Client: What is the target, and where does the binder sit on it?

Consultant: It is a bacterial thioredoxin domain-containing protein, possibly just one domain of it. The site spans an exposed strand, the loop after it and a neighboring helix. Every structure and outcome here is computed rather than measured, with each sequence change judged by how a model rates the interface.

Client: We start with an 84-residue minibinder.

Target: MRTPTALSLLLLGLSPLTWACKSEPPPAYVRLQGTAPTVADAPPSRALLIVFWASWCPPCRQETPQLVALAQAPPEDLQVVVFSHDETPQAVESFFKGPPPAPLHLRLDVDKRAGDAFGVDQLPVSVLLVDGRQVARFSGPREWDAGAMRRLLERLIREPPPSAPRPLD

Starting binder: QKLPEKYDLDSKKLAKIFLRTILKYPNLSDEEIAKKVAEELKKNGYDIIDKETILEAVREMKKGKPSALFNFSAKEAEKLLKEE

Folding the sequences together gives this model.
């Protein structure tokens, strides 16, 4: 009378379930080829504000409350996407005292691939994309929730400037 | 693909343009100074900034407040001019 312990071998169901239920979103990478960056967890939008930011950057911290306010009530279906140059999620969470606000669609750009693609050499830098084209760049912090900034963004989204210089100039 | 420099809204460059213009015309009204700033911005390709926003920034800067548009006060912009 020998009973194999086959029930001990059937404990694999708990281990795979814990792994399958854990959400580990990878860092979002901006496509270098083509007209529009794609962020996997952001809804599609005609207008994207790509913000290069870090929690250790004093001017980045300065603009953050207004950036959050803009993202919570954005004009013209604007989506805000933040690429953090922090090395860890914990550095970002320490600054926000919790998870970053969902409207920011924040991702770590740990290897700085997105920053390099946009020529970011200091922080903060924000790039407005409309219909997959870069239409404006903002070097340095802004009061994003101020009426002046909201009017500027609305104008750029509604009537984007030409994407390329004239060849003869 | 690199954005032409005229669409790079650099806080320091904008603050300098506004301050130089304000200092050059101390006896003009805010509205007339804003027209002069608009001319300078157009020369640099910054014609995407509306006249109402320019006037607001002139008034904020003259009050000694940082402008929402470029987040520099007159005193801070004066320091930038001296670093030239």

How do they meet?

Consultant: The binder's N-terminal loop runs along the target's strand, Gln134 to Ser139. Its Ile48 and third helix face the target's helix, while its Ala68 and Leu69 meet the target's loop at Arg142 and Glu143.

Client: What does L9M do?

Consultant: The mutant scores level with the starting design, which stays. Like leucine, methionine in this loop packs on the target's Phe138 and makes backbone hydrogen bonds to Arg137 and Arg142, so either flexible hydrophobic side chain seems to serve. The binder's Asp8 and Asp50 lose contacts at no apparent cost.

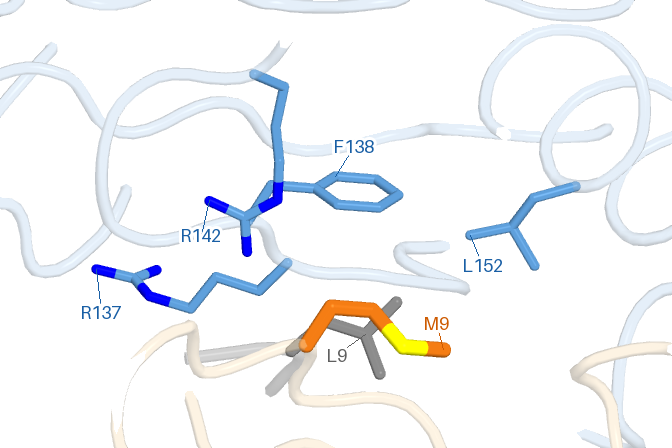
L9M near the target's Arg137, Phe138 and Arg142, with the old side chain gray, the new one orange and target residues blue. Throughout, dashed lines are the polar contacts of just the one model drawn; the description keeps to bonds found in a majority of the models.

Client: And L69F?

Consultant: Computed binding is about the same, so leucine stays. The backbone hydrogen bond to the target's Arg142 persists, and the ring adds packing on Met149 and Leu152. There is evidently room for a larger hydrophobic group, but no clear reward.

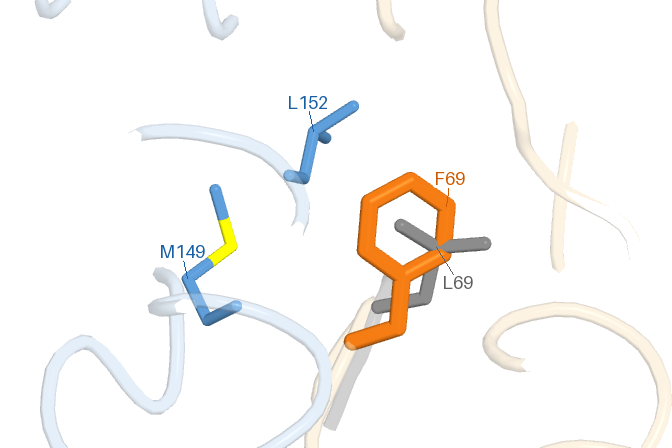
L69F beside the target's Met149 and Leu152.

Client: What about D10G?

Consultant: It makes no real difference to the score and is not kept. Aspartate and glycine both only graze the target's Ser139 and Arg142. The pose shifts and the binder's Ser11 loses its hydrogen bonds to those residues, yet the model tolerates this.

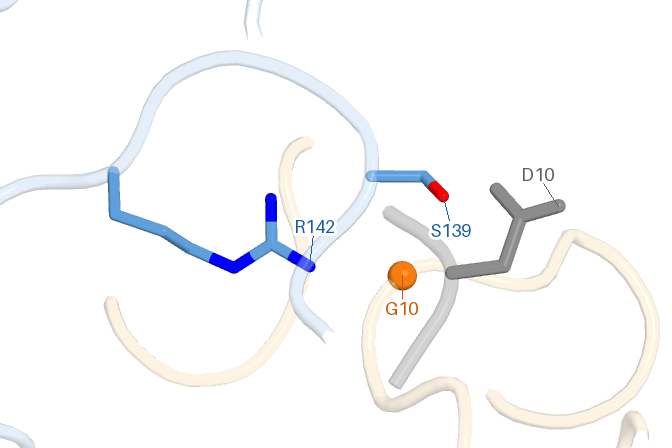
D10G with the target's Ser139 and Arg142.

Client: How does A68Y fare?

Consultant: It scores below the starting design. Alanine rests against the target's Glu143, whereas with tyrosine the model cannot place the binder reliably. Perhaps the ring is too bulky for this close approach between loops.

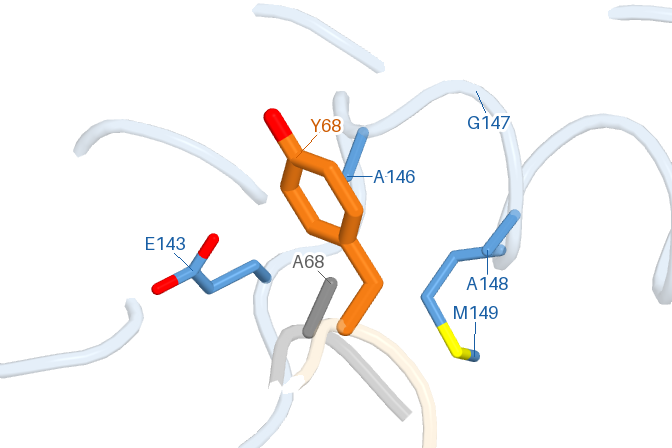
A68Y laid onto the earlier design's pose, near the target's Glu143, Ala146 and Met149.

Client: What happens with S67A?

Consultant: Computed binding goes up, and this mutant becomes the best design so far. Neither serine nor alanine touches the target consistently. Elsewhere, the binder's Asp10 gains packing on the target's Ser139, and its Ser11 loses a hydrogen bond to Arg142. These contacts do not explain the gain, though dropping the hydroxyl might alter how the binder's loop settles.

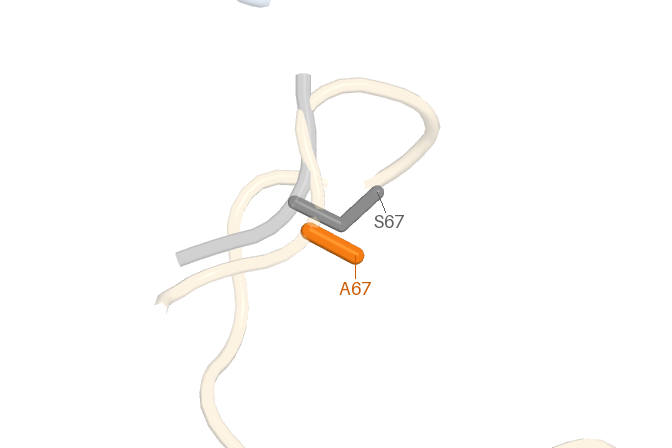
S67A, with no target residue close enough to draw.

Client: With Ala67 in place, what does Q1L do?

Consultant: It ties with the best design so far, so glutamine remains. In this background Gln1 only brushes the target's Gln134 and Arg166, while leucine packs on Pro165. A contact between two probably mobile chain ends may be worth little.

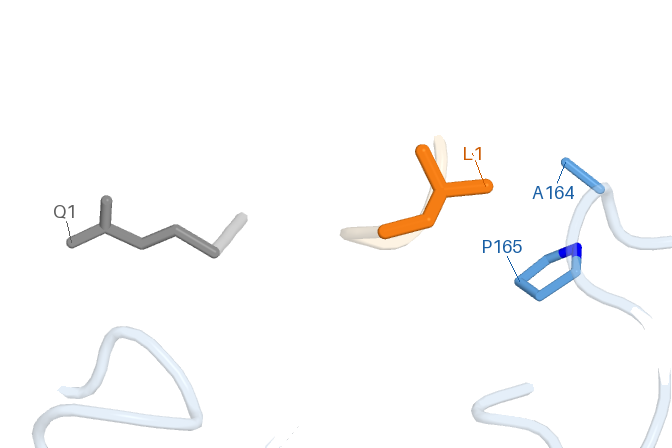
Q1L near the target's Ala164 and Pro165, with the old binder laid onto the new pose.

Client: And I48T?

Consultant: This mutant is inferior by the score. Isoleucine, in a binder loop, packs on Arg155 and Leu156 of the target's helix. Threonine keeps Leu156 but exchanges Arg155 for Pro161. Being smaller and more polar, it probably covers that greasy patch less well.

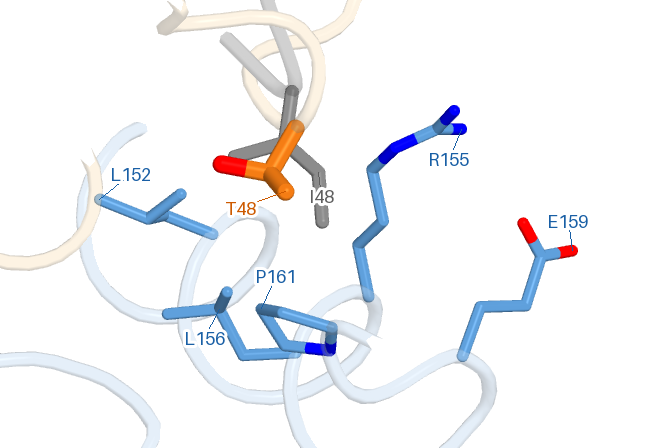
I48T among the target's Leu152, Arg155, Leu156 and Pro161.

Client: What about F70Q?

Consultant: The model finds it far less likely to bind. Phenylalanine makes only glancing contact with the target's Pro141 and Arg142, yet the glutamine mutant has no dependable pose. Direct contacts cannot account for that. The ring may instead support the binder's own loop, holding Ala68 and Leu69 in position.

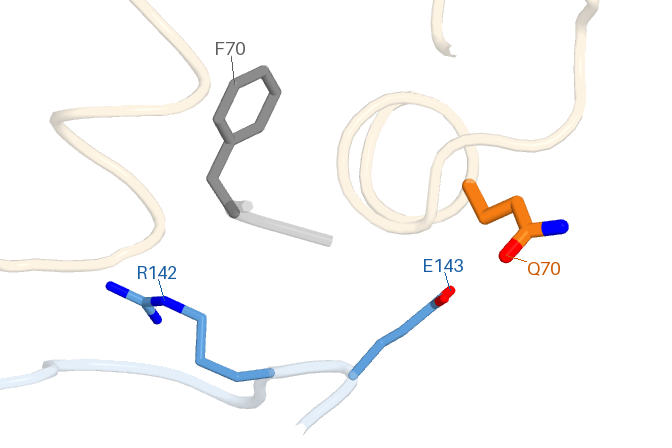
F70Q laid onto the earlier design's pose, near the target's Arg142 and Glu143.

Client: How does Y7I compare?

Consultant: It scores above the best design so far and takes its place. Tyrosine pairs its backbone with the target's Arg137 and reaches Pro161, Pro162 and Ser163. Isoleucine keeps Arg137 and Pro161 and adds backbone pairing with Val135. The pose shifts, and the binder's Leu3 comes off the strand. Beta-branched residues favor extended backbones, which may help this segment lie alongside the target's strand.

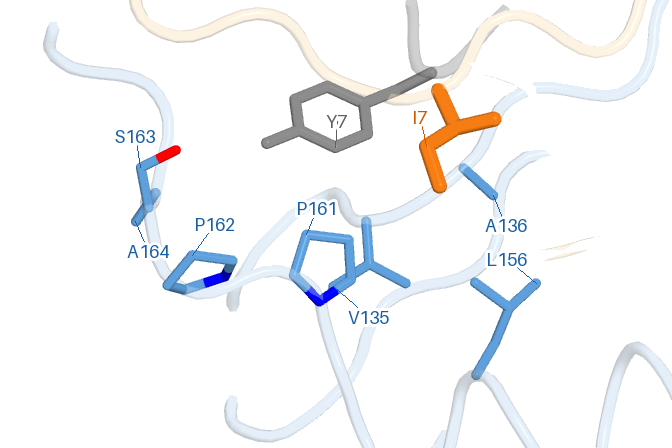
Y7I with the target's Val135, Ala136 and Pro161 to Ser163.

Client: What does K6I do on top of Ala67 and Ile7?

Consultant: Computed binding rises again, making this the best design so far. Lysine packs on the target's Gln134, Val135 and Arg137, and isoleucine on Gln134 and Ala136. The binder's Asp8 gains a salt bridge with the target's Arg137 and hydrogen bonds to Ser139, although Ile7 loses its Val135 pairing and Pro161 contact. Removing a positive charge beside an arginine may help, as may another strand-favoring residue.

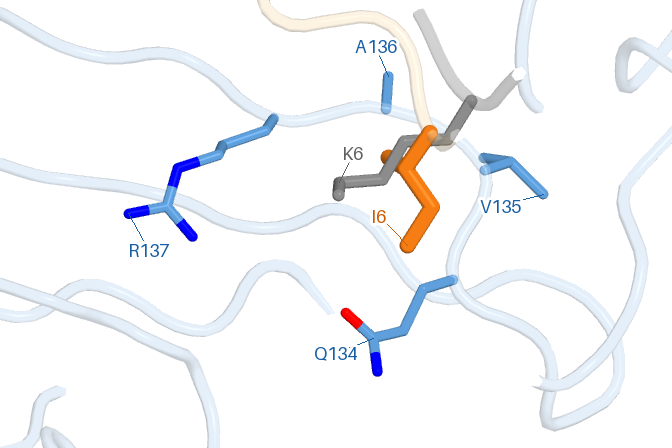
K6I against the target's strand from Gln134 to Arg137.

Client: What is the effect of L69E?

Consultant: The mutant scores far below the best design so far. The backbone hydrogen bond to the target's Arg142 survives, and glutamate packs on Met149, but the binder's Glu52 loses its salt bridge with the target's Arg151. Since phenylalanine was tolerated here, the likely problem is a charge placed against hydrophobic surface.

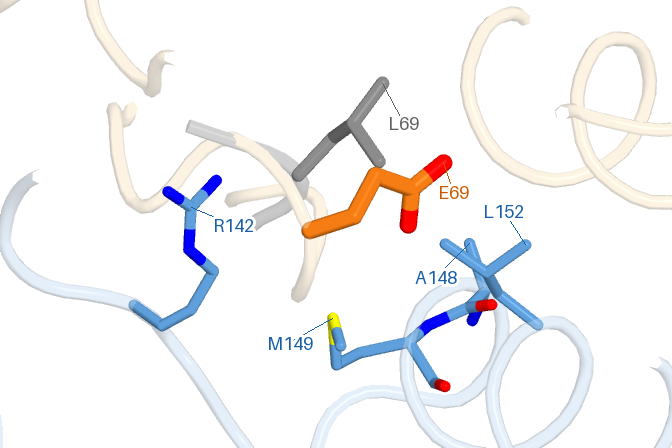
L69E near the target's Arg142, Met149 and Leu152.

Client: And E5L?

Consultant: Computed binding goes down. Glutamate has no lasting target contact, while leucine packs on the target's Ala164 and the binder's Ile7 regains Pro161. However, the binder's Asp8 loses its packing and salt bridge with the target's Arg137 and its hydrogen bond to the Ser139 backbone. Reaching toward the target's tail may disturb the fit along the strand.

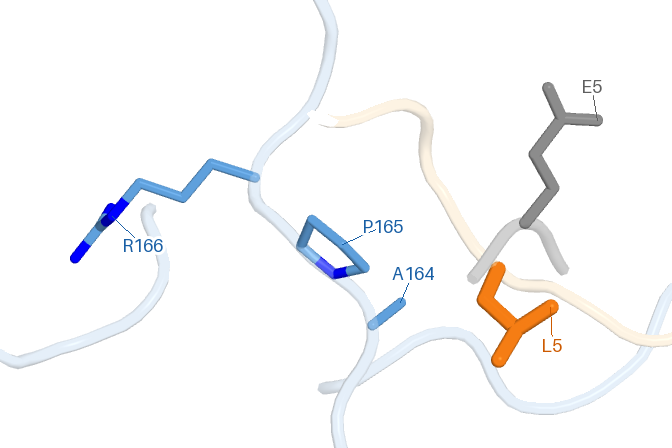
E5L beside the target's Ala164, Pro165 and Arg166.

Client: What about E5D?

Consultant: The score is essentially unchanged, so glutamate stays. Aspartate just skims the target's Ala164. The binder's Glu52 loses packing on the target's Arg151, but Asp8 keeps its contacts. Either acid seems acceptable, perhaps because this side of the target is rich in arginine.

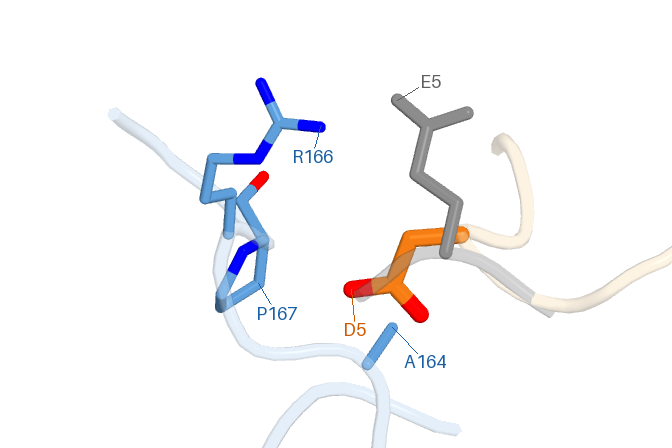
E5D near the target's Ala164, Arg166 and Pro167.

Client: How does N71I do?

Consultant: By the model, it is less likely to bind. Asparagine packs on the target's Pro141, and isoleucine extends that to Gln62, Arg142 and Glu143. The extra contact brings no benefit, possibly because these neighbors are polar, or because the binder's loop needs a backbone shape that asparagine adopts more easily.

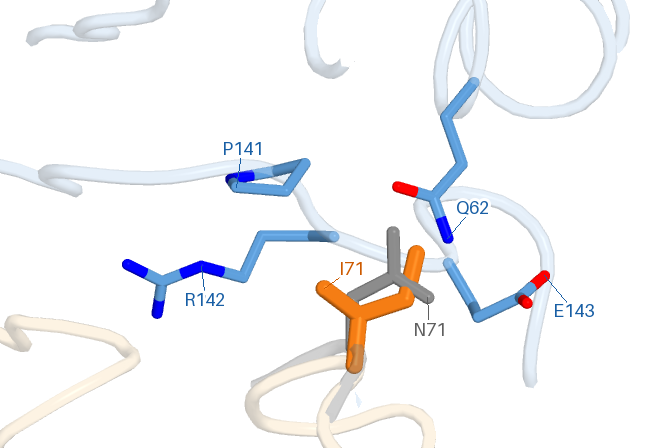
N71I with the target's Gln62, Pro141, Arg142 and Glu143.

Client: What happens with I48Q?

Consultant: It is inferior to the best design so far by the score. In this background, isoleucine packs on the target's Leu152, Arg155 and Leu156, and its backbone hydrogen-bonds to Arg155. Glutamine retains only Leu156. As with threonine, a polar group seems a poor match for these leucines.

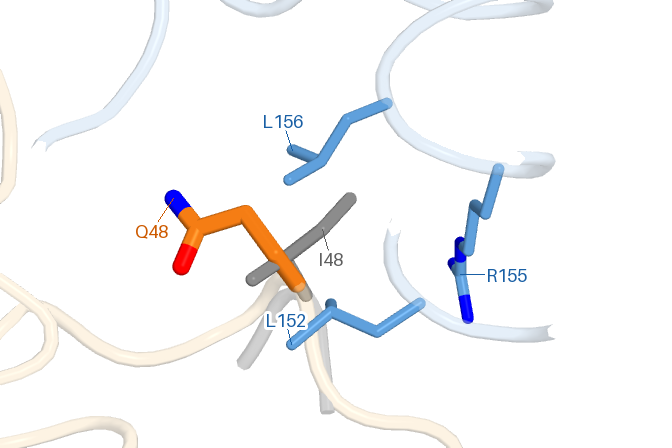
I48Q facing the target's Leu152, Arg155 and Leu156.

Client: And I48E?

Consultant: Computed binding falls. Glutamate likewise keeps only the target's Leu156, and the binder's Ile6 loses its packing on Ala136. No salt bridge forms with the target's nearby Arg155, which suggests that the arginine serves here more as a packing surface than as a charge partner.

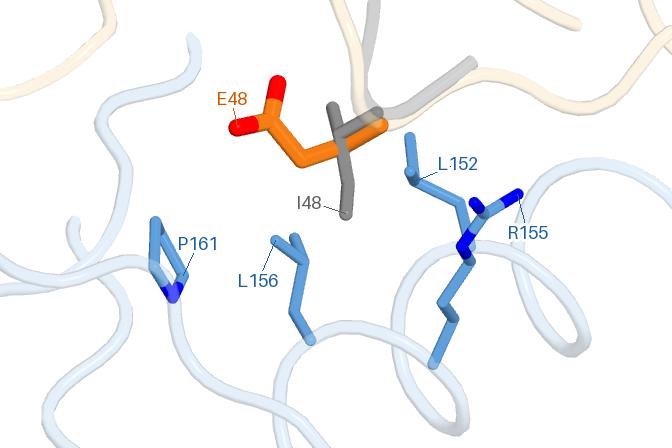
I48E among the target's Leu152, Arg155, Leu156 and Pro161.

Client: Which design is best overall?

Consultant: The one carrying S67A, Y7I and K6I. It scores far above the start, and the model is confident in its interface.

Final binder: QKLPEIIDLDSKKLAKIFLRTILKYPNLSDEEIAKKVAEELKKNGYDIIDKETILEAVREMKKGKPAALFNFSAKEAEKLLKEE

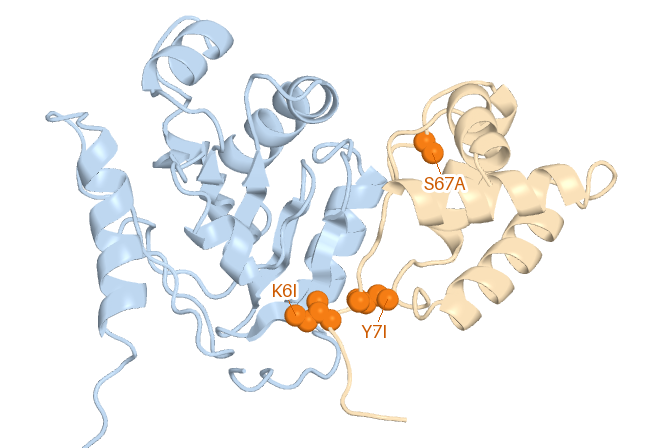
The whole final complex, with the target pale blue, the binder pale orange and the side chains that differ from the start as orange spheres.

Client: So what does this target want from a binder?

Consultant: The predictions favor an extended segment along the target's strand. That means isoleucine at binder positions 6 and 7 over the target's Ala136, and leucine or methionine at 9 against Phe138. Backbone hydrogen bonds to the target's Arg137 and Ser139 secure the segment, and the binder's Asp8 pairs with Arg137.

On the target's helix, they favor hydrophobic Ile48 from the binder against Leu152, Arg155 and Leu156. The binder's Asp50, Glu52 and Glu56 form salt bridges with the target's Arg151, though no substitution tests them directly. Near the target's loop, the binder does best by the model with alanine at 67 and 68, leucine or phenylalanine at 69, phenylalanine at 70 and asparagine at 71.

The predictions disfavor polar or charged side chains at binder position 48, glutamate at 69, glutamine at 70 and a bulky ring at 68. They also warn against adding hydrophobic groups merely to gain contacts, as at positions 5 and 71.